The target is a TIGR03792 family protein from Cyanobacteriota.

Target sequence: MVIEWLTFEMAPEHRERFIQADTEIWTAALSQYSGFVSKEIWIDPARENQVTAVIRWSTREAWKSIPGDALEPVAQRFNQALEFDYEMVESREFQVRRFPTTT

Starting nanobody, numbered sequentially along its chain: AVQLQASGGGFVQPGGSLRLSCAASGFTSDILAMGWFRQAPGKEREFVSAINLRILKTYYADSVKGRFTISRDNSKNTVYLQMNSLRAEDTATYYCAAKVSGKLRNLNDYDYWGQGTQVTVSS

The predicted pose of the binder on its target:
């Protein structure tokens, strides 16, 4: 299992609209791929201008095999839906070494 | 390490067009964005345009909006700057740059820099 960890910056007043559009457009599109496991949105209480997306993929191969051509229309739709500037300021990849054993 | 090779500069008359290319090589998996900065003699280096390679969002300085277009090829390792309706004030050395974090417009957040290519718009 691989984690895609993305941090975005925008004006604080746009944060909730960003999260809503991300759910409606990006998460809806990515959830159709068999490699997609889950996505969470994290907020750092000390950084009101930031949104963190945490995406779980079953394997790196399943994630990286998604054609760029398939994602370009999704990115364009998302960027057109937002009438404000935002920026991805960090992107990280993690490999899960130990899974939760209790719930 | 990432290495950047910029090309496509030259001489052009006002109203003309040029296309700059920036090819990235080496350890490119960490690159978040690629962009262009320019520096005229006696002036500070300024932001021109950038593209985030993960979400495909493009950014432009106000002075070039509507005239310049940034794009990438399908390999994701080369970006282009199509410069149309060129003006004398566009004369500068153009530098391509790449970053792994930080803000797209802030030159201090760019980790890797190309050698630059000269663009001269002669009236």
């Amino acid at each position: 299992m691989v984690i895609e960890w993305l941090t975005f910056e925008m004006a604080p007043e746009h944060r909730e609209r960003f999260i809503q559009a991300d759910t409606e457009i990006w998460t809806a599109a990515l959830s159709q791929y068999s490699g997609f496991v889950s996505k969470e949105i994290w907020i750092d209480p000390a950084r009101e201008n930031q949104v963190t997306a945490v995406i779980r993929w079953s394997t790196r191969e399943a994630w990286k095999s998604i054609p760029g051509d398939a994602l370009e229309p999704v990115a364009q739709r998302f960027n057109q839906a937002l009438e404000f500037d935002y920026e991805m300021v960090e992107s990280r990849e993690f490999q899960v070494r130990r899974f939760p054993t209790t719930t | 390490a990432v290495q950047l090779q910029a090309s496509g500069g030259g001489f052009v008359q006002p109203g003309g067009s040029l296309r700059l290319s920036c090819a990235a090589s080496g350890f490119t998996s960490d690159i978040l964005a690629m962009g262009w900065f320019r520096q005229a003699p006696g002036k500070e280096r300024e932001f021109v345009s950038a593209i985030n390679l993960r979400i495909l969002k493009t950014y432009y300085a106000d002075s070039v909006k509507g005239r310049f277009t940034i794009s990438r090829d399908n390999s994701k390792n080369t970006v282009y700057l199509q410069m149309n309706s060129l003006r004398a004030e566009d004369t500068a050395t153009y530098y391509c740059a790449a970053k792994v974090s930080g803000k797209l417009r802030n030159l201090n957040d760019y980790d890797y820099w190309g050698q630059g290519t000269q663009v001269t718009v002669s009236s």

All structures and outcomes here come from computational predictions of the binding interface, not from measurements.

## Mutant 1: positions 52, 54 and 59

The nanobody's CDR2 takes three mutations: N to L at position 52, R to Y at position 54 and Y to W at position 59. The mutant ranks far worse than the starting design, our first template.

In the template, R54 lies against target M88 and hydrogen-bonds to target S91, Y59 bonds to the backbone of target Y86, and N52 grazes M88. The mutant has no reliable pose, so the loss of those bonds is only a possible cause.

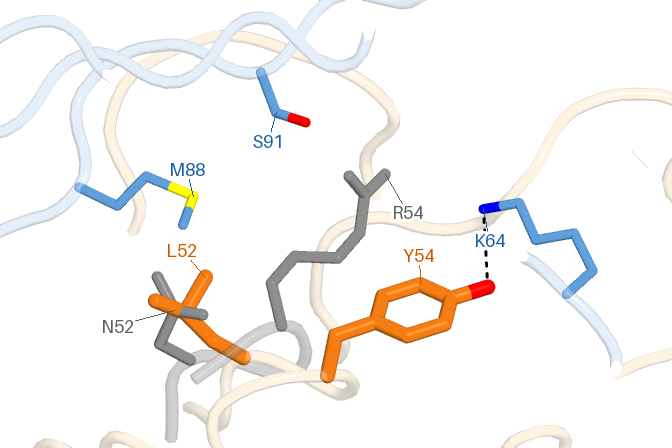
R to Y at position 54 and N to L at position 52 near target K64, M88 and S91, with old side chains gray, new ones orange and target residues blue. Only one of the repeated predictions is pictured each time, with dashes for its possible hydrogen bonds; the discussion ignores those that don't recur across predictions.

## Mutant 2: positions 52, 56 and 102

Combining N to F at position 52, L to S at position 56 and G to I at position 102 is predicted to diminish binding.

The template's L56 rests on target helix residues E72 and A75, while G102 in CDR3 makes a backbone-to-backbone hydrogen bond with target V89. Serine offers less packing surface and isoleucine may crowd the backbone pairing, but the mutant's placement is too uncertain to tell.

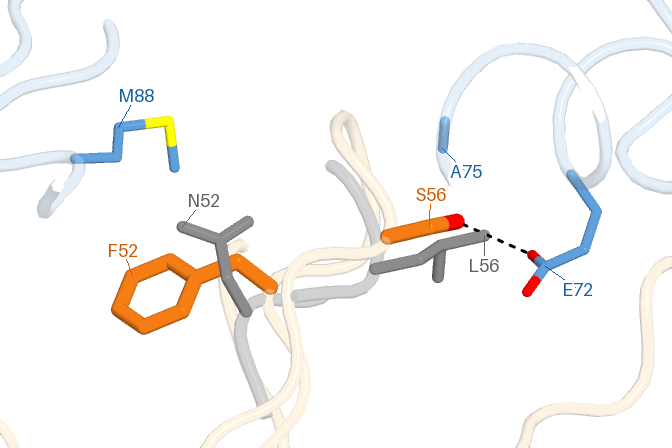
L to S at position 56 and N to F at position 52, with target E72, A75 and M88.

## Mutant 3: positions 59 and 101

Y to E at position 59 and S to D at position 101 are together predicted to be neutral, and the template stays.

E59 gives up tyrosine's bond to the target Y86 backbone and puts a negative charge near target D85 and E87. Binder K57 gains a bond to that same backbone, which may compensate. Position 101 only skims the target with either residue.

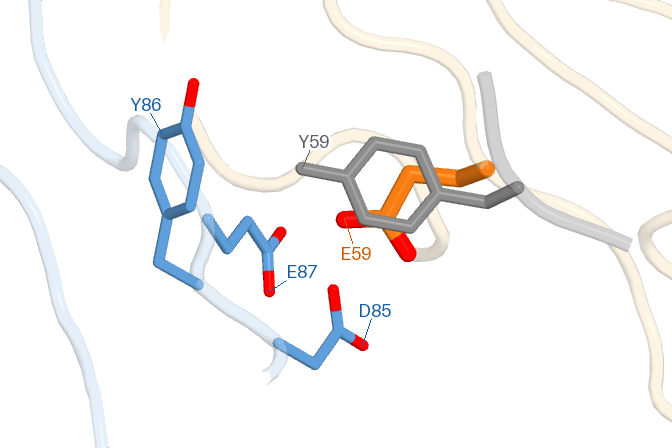
Y to E at position 59 beside target D85, Y86 and E87.

## Mutant 4: positions 56, 57 and 102

With L to N at position 56, K to L at position 57 and G to M at position 102, the nanobody is predicted to bind far more weakly.

All three original residues touch the target: L56 at E72 and A75, K57 at N79 and Y86, and G102 at V89. Disturbing helix and strand contacts together may be too much, though no dependable pose emerges to show it.

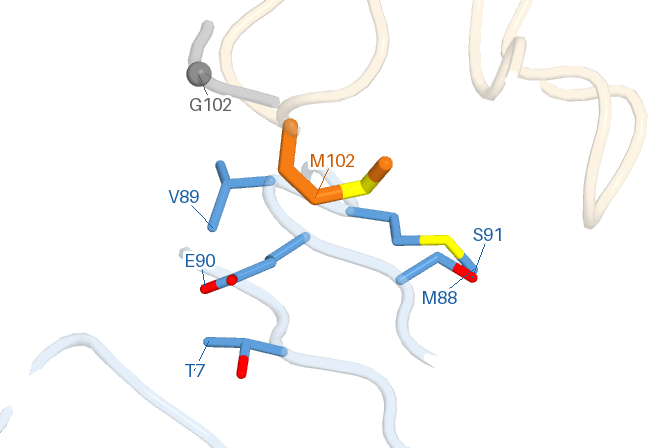
G to M at position 102, laid onto the template's pose beside target T7 and M88 through S91.

## Mutant 5: positions 29 and 110

Next come S to N at position 29 and Y to M at position 110. The modelled interface improves greatly, and this mutant becomes the template.

In CDR1, S29 has no stable contact, whereas the longer amide of N29 hydrogen-bonds to target R60. The pose shifts: binder D30 gains a salt bridge with target K64, and binder R54 loses its bond to target S91. A polar foothold on the basic R60 and K64 patch plausibly explains the gain. Position 110 has no lasting contact before or after, but an indirect contribution remains possible.

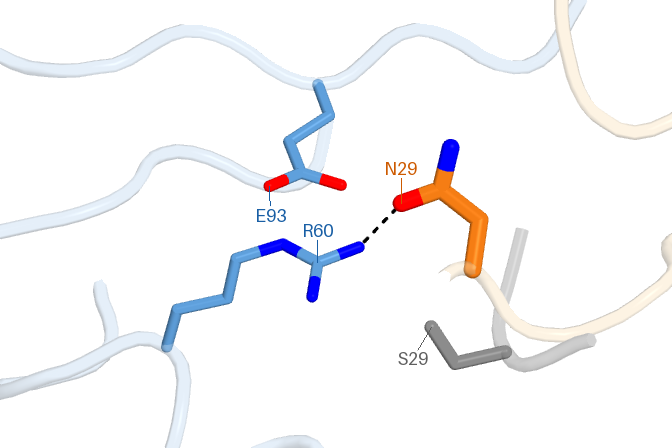
S to N at position 29 near target R60 and E93, with the old binder laid onto the new pose.

## Mutant 6: positions 32 and 55

L to M at position 32, paired with I to M at position 55, ranks worse.

I55 sits against target Y86, E87 and M88. Methionine reaches further, to the target's aromatic F8, W26 and F78, and M32 adds contact with target M88. However, the pose moves, breaking the bond from binder N29 to target R60 and the salt bridge from binder K57 to target E87. The added packing may not repay these polar losses.

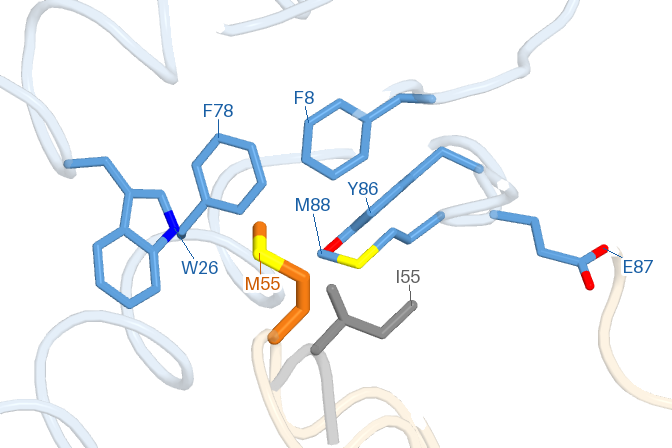
I to M at position 55 among target F8, W26, F78, Y86, E87 and M88.

## Mutant 7: positions 29 and 105

N to W at position 29 and R to W at position 105 are jointly predicted to be strongly deleterious.

W29 leans on target R60 and E93 but lacks asparagine's hydrogen bond. In CDR3, W105 keeps arginine's contact with target V89 but loses its salt bridge with target E9. Both trade a polar partnership for bulk, which probably suits these charged surfaces poorly.

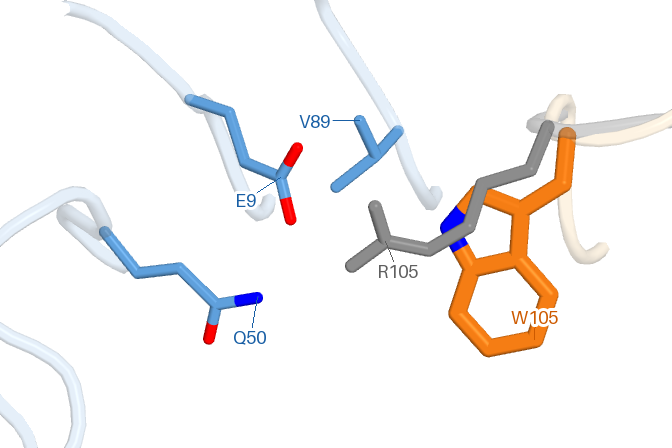
R to W at position 105 near target E9, Q50 and V89.

## Mutant 8: positions 100, 101 and 103

CDR3 receives V to T at position 100, S to G at position 101 and K to D at position 103. The trio is predicted to boost binding and joins the template.

The local contacts do not explain why. Position 100 stays off the target, position 101 still just brushes target S91, and D103 grazes target V89 and E90 where lysine lay against E90. Further away, binder N29 switches to a backbone hydrogen bond with target K64, and binder D30 moves its salt bridge to target R60. The altered loop may let the nanobody settle differently.

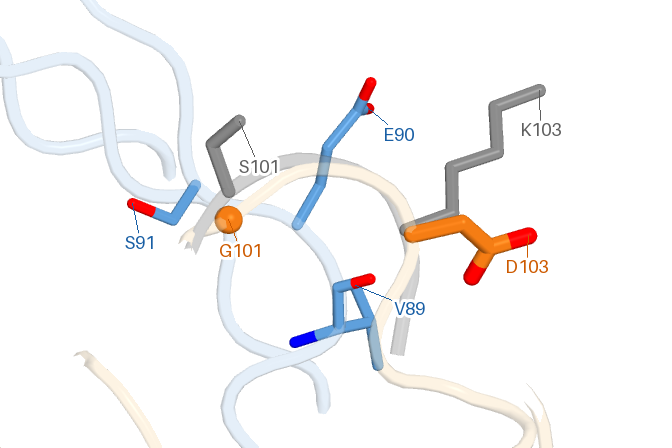
K to D at position 103 and S to G at position 101 beside target V89, E90 and S91.

## Mutant 9: positions 52 and 102

After N to G at position 52 and G to L at position 102, the design ranks far worse.

N52 makes only glancing contact with target M88, but the template's G102 now pairs its backbone with that of target S91. Leucine might obstruct this close approach, and a glycine at 52 might loosen CDR2. Without a trustworthy pose, both remain guesses.

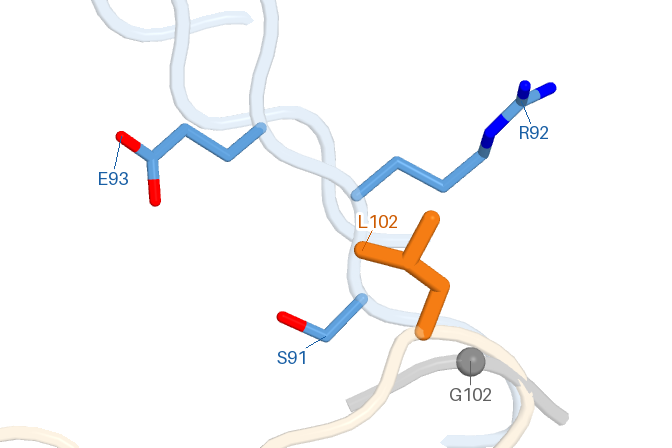
G to L at position 102 near target S91, R92 and E93.

## Mutant 10: positions 101 and 102

This mutant carries G to E at position 101 and G to A at position 102, and the modelled interface deteriorates.

E101 finds no steady partner. A102 preserves the backbone bond with target S91 and adds contact with target R92, yet binder L56 loses its packing against target E72. The glycines may allow a loop shape that seats the rest of the binder better.

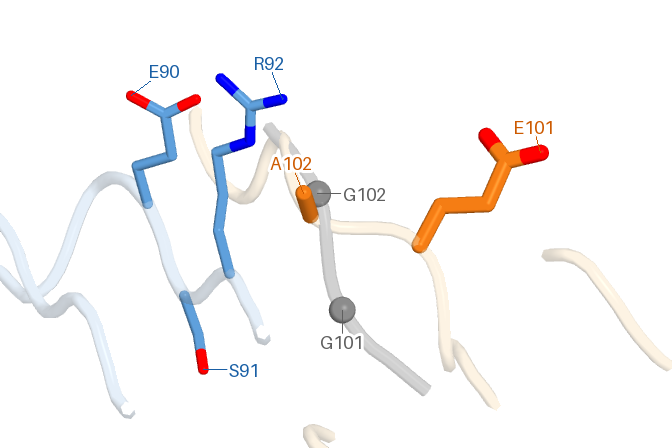
G to A at position 102 and G to E at position 101, with target E90, S91 and R92.

## Mutant 11: positions 55 and 103

A nanobody with I to Y at position 55 and D to E at position 103 is predicted to bind more weakly.

Y55 extends to target F8, W26 and F78 and hydrogen-bonds to target D22, while E103 stays peripheral. Meanwhile, the bonds from binder N29 to target K64 and from binder K57 to target Y86 disappear. As with methionine, a longer residue at 55 may gain its contacts at the expense of others.

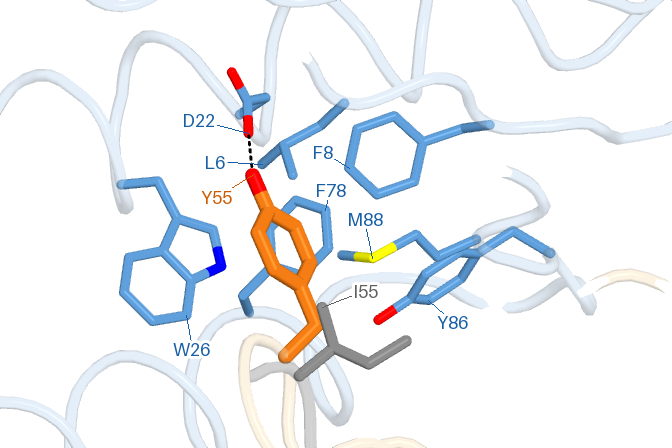
I to Y at position 55 among target F8, D22, W26, F78, Y86 and M88.

## Mutant 12: positions 54 and 55

R to W at position 54 plus I to L at position 55 is predicted to diminish binding sharply.

R54 forms a salt bridge with target E4 and lies against target M88. Tryptophan does neither, touching target G68 and L71 instead. L55 retains isoleucine's contacts and adds target F8, so losing the arginine looks the likelier cause, although the two mutations are not separated.

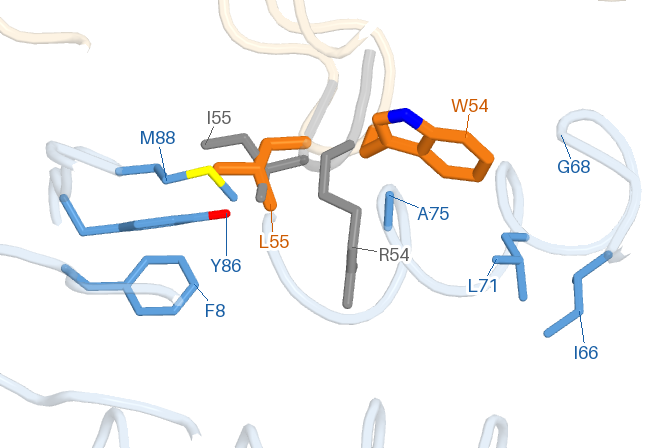
I to L at position 55 and R to W at position 54, with target F8, G68, L71, Y86 and M88.

## Mutant 13: positions 55 and 56

The mutations here are I to V at position 55 and L to N at position 56. The result ranks far worse.

V55 keeps the backbone hydrogen bond to target N79 and the packing against target Y86 and M88. N56, however, only skims the target helix, where leucine fits against E72 and A75. That patch seems to favor a nonpolar side chain, though the smaller valine may share the cost.

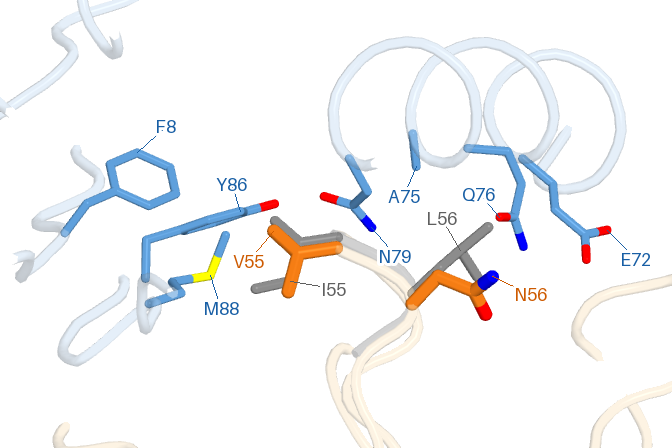
I to V at position 55 and L to N at position 56 near target E72, A75, N79, Y86 and M88.

## Mutant 14: positions 32 and 57

L to E at position 32 with K to N at position 57 leaves predicted binding about the same, and neither is kept.

E32 exchanges packing against target M88 for a hydrogen bond to target S91. N57 loses lysine's salt bridge with target D85 but still bonds to the target Y86 backbone. That bond may matter more than the charge, or a new salt bridge from binder D30 to target K64 may offset the loss.

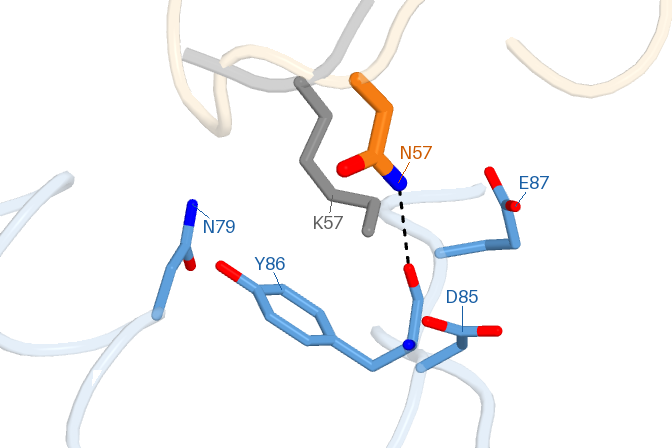
K to N at position 57 beside target N79, D85, Y86 and E87.

## Mutant 15: positions 29, 102 and 104

With N to Q at position 29, G to S at position 102 and L to Y at position 104, the modelled interface deteriorates severely.

Q29 loses asparagine's hold on target K64, suggesting that side-chain length matters. S102 and Y104 keep their backbone bonds to target S91 and V89. Elsewhere, binder I55 loses its bond to target N79, and like charges approach: binder D30 nears target E93, and binder R54 nears target K64. Any of the three larger residues could be responsible.

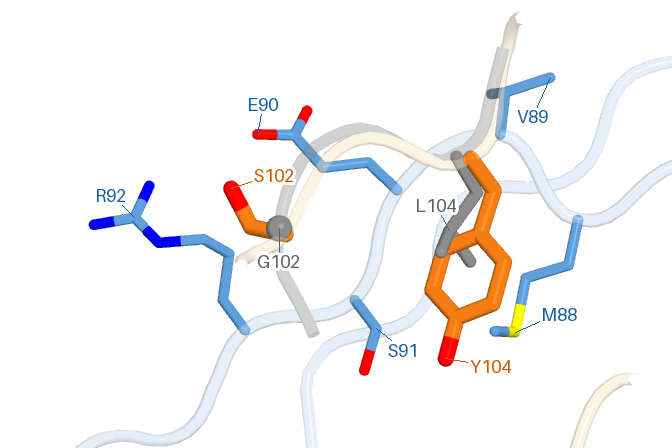
L to Y at position 104 and G to S at position 102 along target M88 through R92.

## Mutant 16: positions 32 and 53

Given L to V at position 32 and L to V at position 53, the nanobody is predicted to bind more tightly. It becomes the template.

V32 only brushes target M88, which leucine rests against, and position 53 has no stable contact either way. Binder D30 adds a salt bridge with target K64, while binder I55 and K57 gain packing against target E87. The smaller side chains may give their neighbors room to settle, but neither can be credited alone.

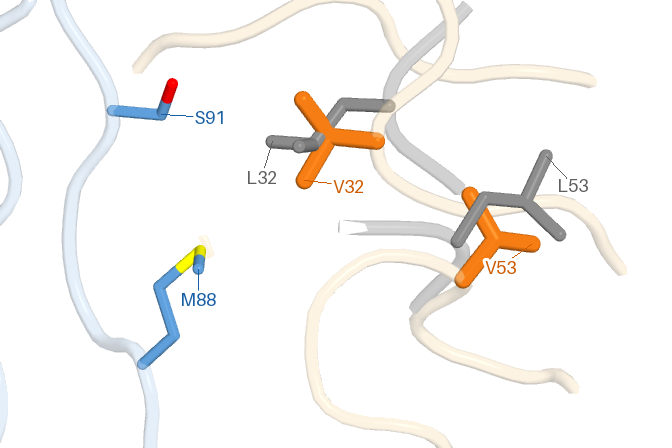
L to V at positions 32 and 53, with target M88 and S91.

## Mutant 17: positions 57 and 105

The pairing of K to T at position 57 and R to W at position 105 is predicted to be highly deleterious.

K57 bonds to the target Y86 backbone and forms a salt bridge with target E87, and the shorter threonine keeps neither. W105 touches target E9 and V89 but cannot replace arginine's salt bridge. Removing two positive partners from acidic target residues is a likely explanation.

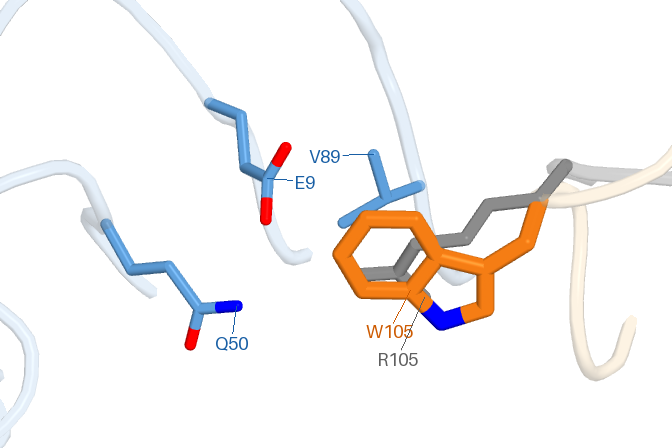
R to W at position 105 beside target E9, Q50 and V89.

## What this target wants

The best design is mutant 16, which also inherits the mutations of mutants 5 and 8. It ranks far better than the start, and its interface is confidently predicted.

Final sequence: AVQLQASGGGFVQPGGSLRLSCAASGFTNDIVAMGWFRQAPGKEREFVSAINVRILKTYYADSVKGRFTISRDNSKNTVYLQMNSLRAEDTATYYCAAKTGGDLRNLNDMDYWGQGTQVTVSS

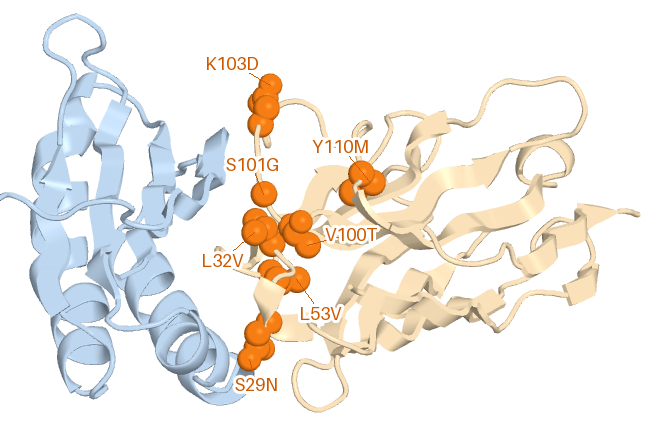
The final complex, with the target pale blue, the binder pale orange and side chains that differ from the start as orange spheres.

The predictions favor a nonpolar center of moderately sized side chains. Binder I55 covers target Y86 through M88, L56 meets the target helix at E72, A75 and Q76, and L104 lies along target M88 through E90. Binder G102 and L104 also pair their backbones with that target strand.

Around this center, the models favor matched polar partners. A short amide at binder position 29 and an acid at 30 suit the target's R60 and K64 patch. Arginines at 54 and 105 pair with target E4 and E9, and position 57 appears to need a hydrogen-bond donor that reaches the target Y86 backbone. Binder Y59 and framework N74 add bonds to target E87 and E72.

The predictions disfavor replacing binder G102 or I55, making position 56 polar, enlarging N29, or trading either arginine for tryptophan. Because every mutant combines mutations, these preferences are inferences. The predicted gains come from changing residues at or beyond the edge of the interface while keeping its central side chains.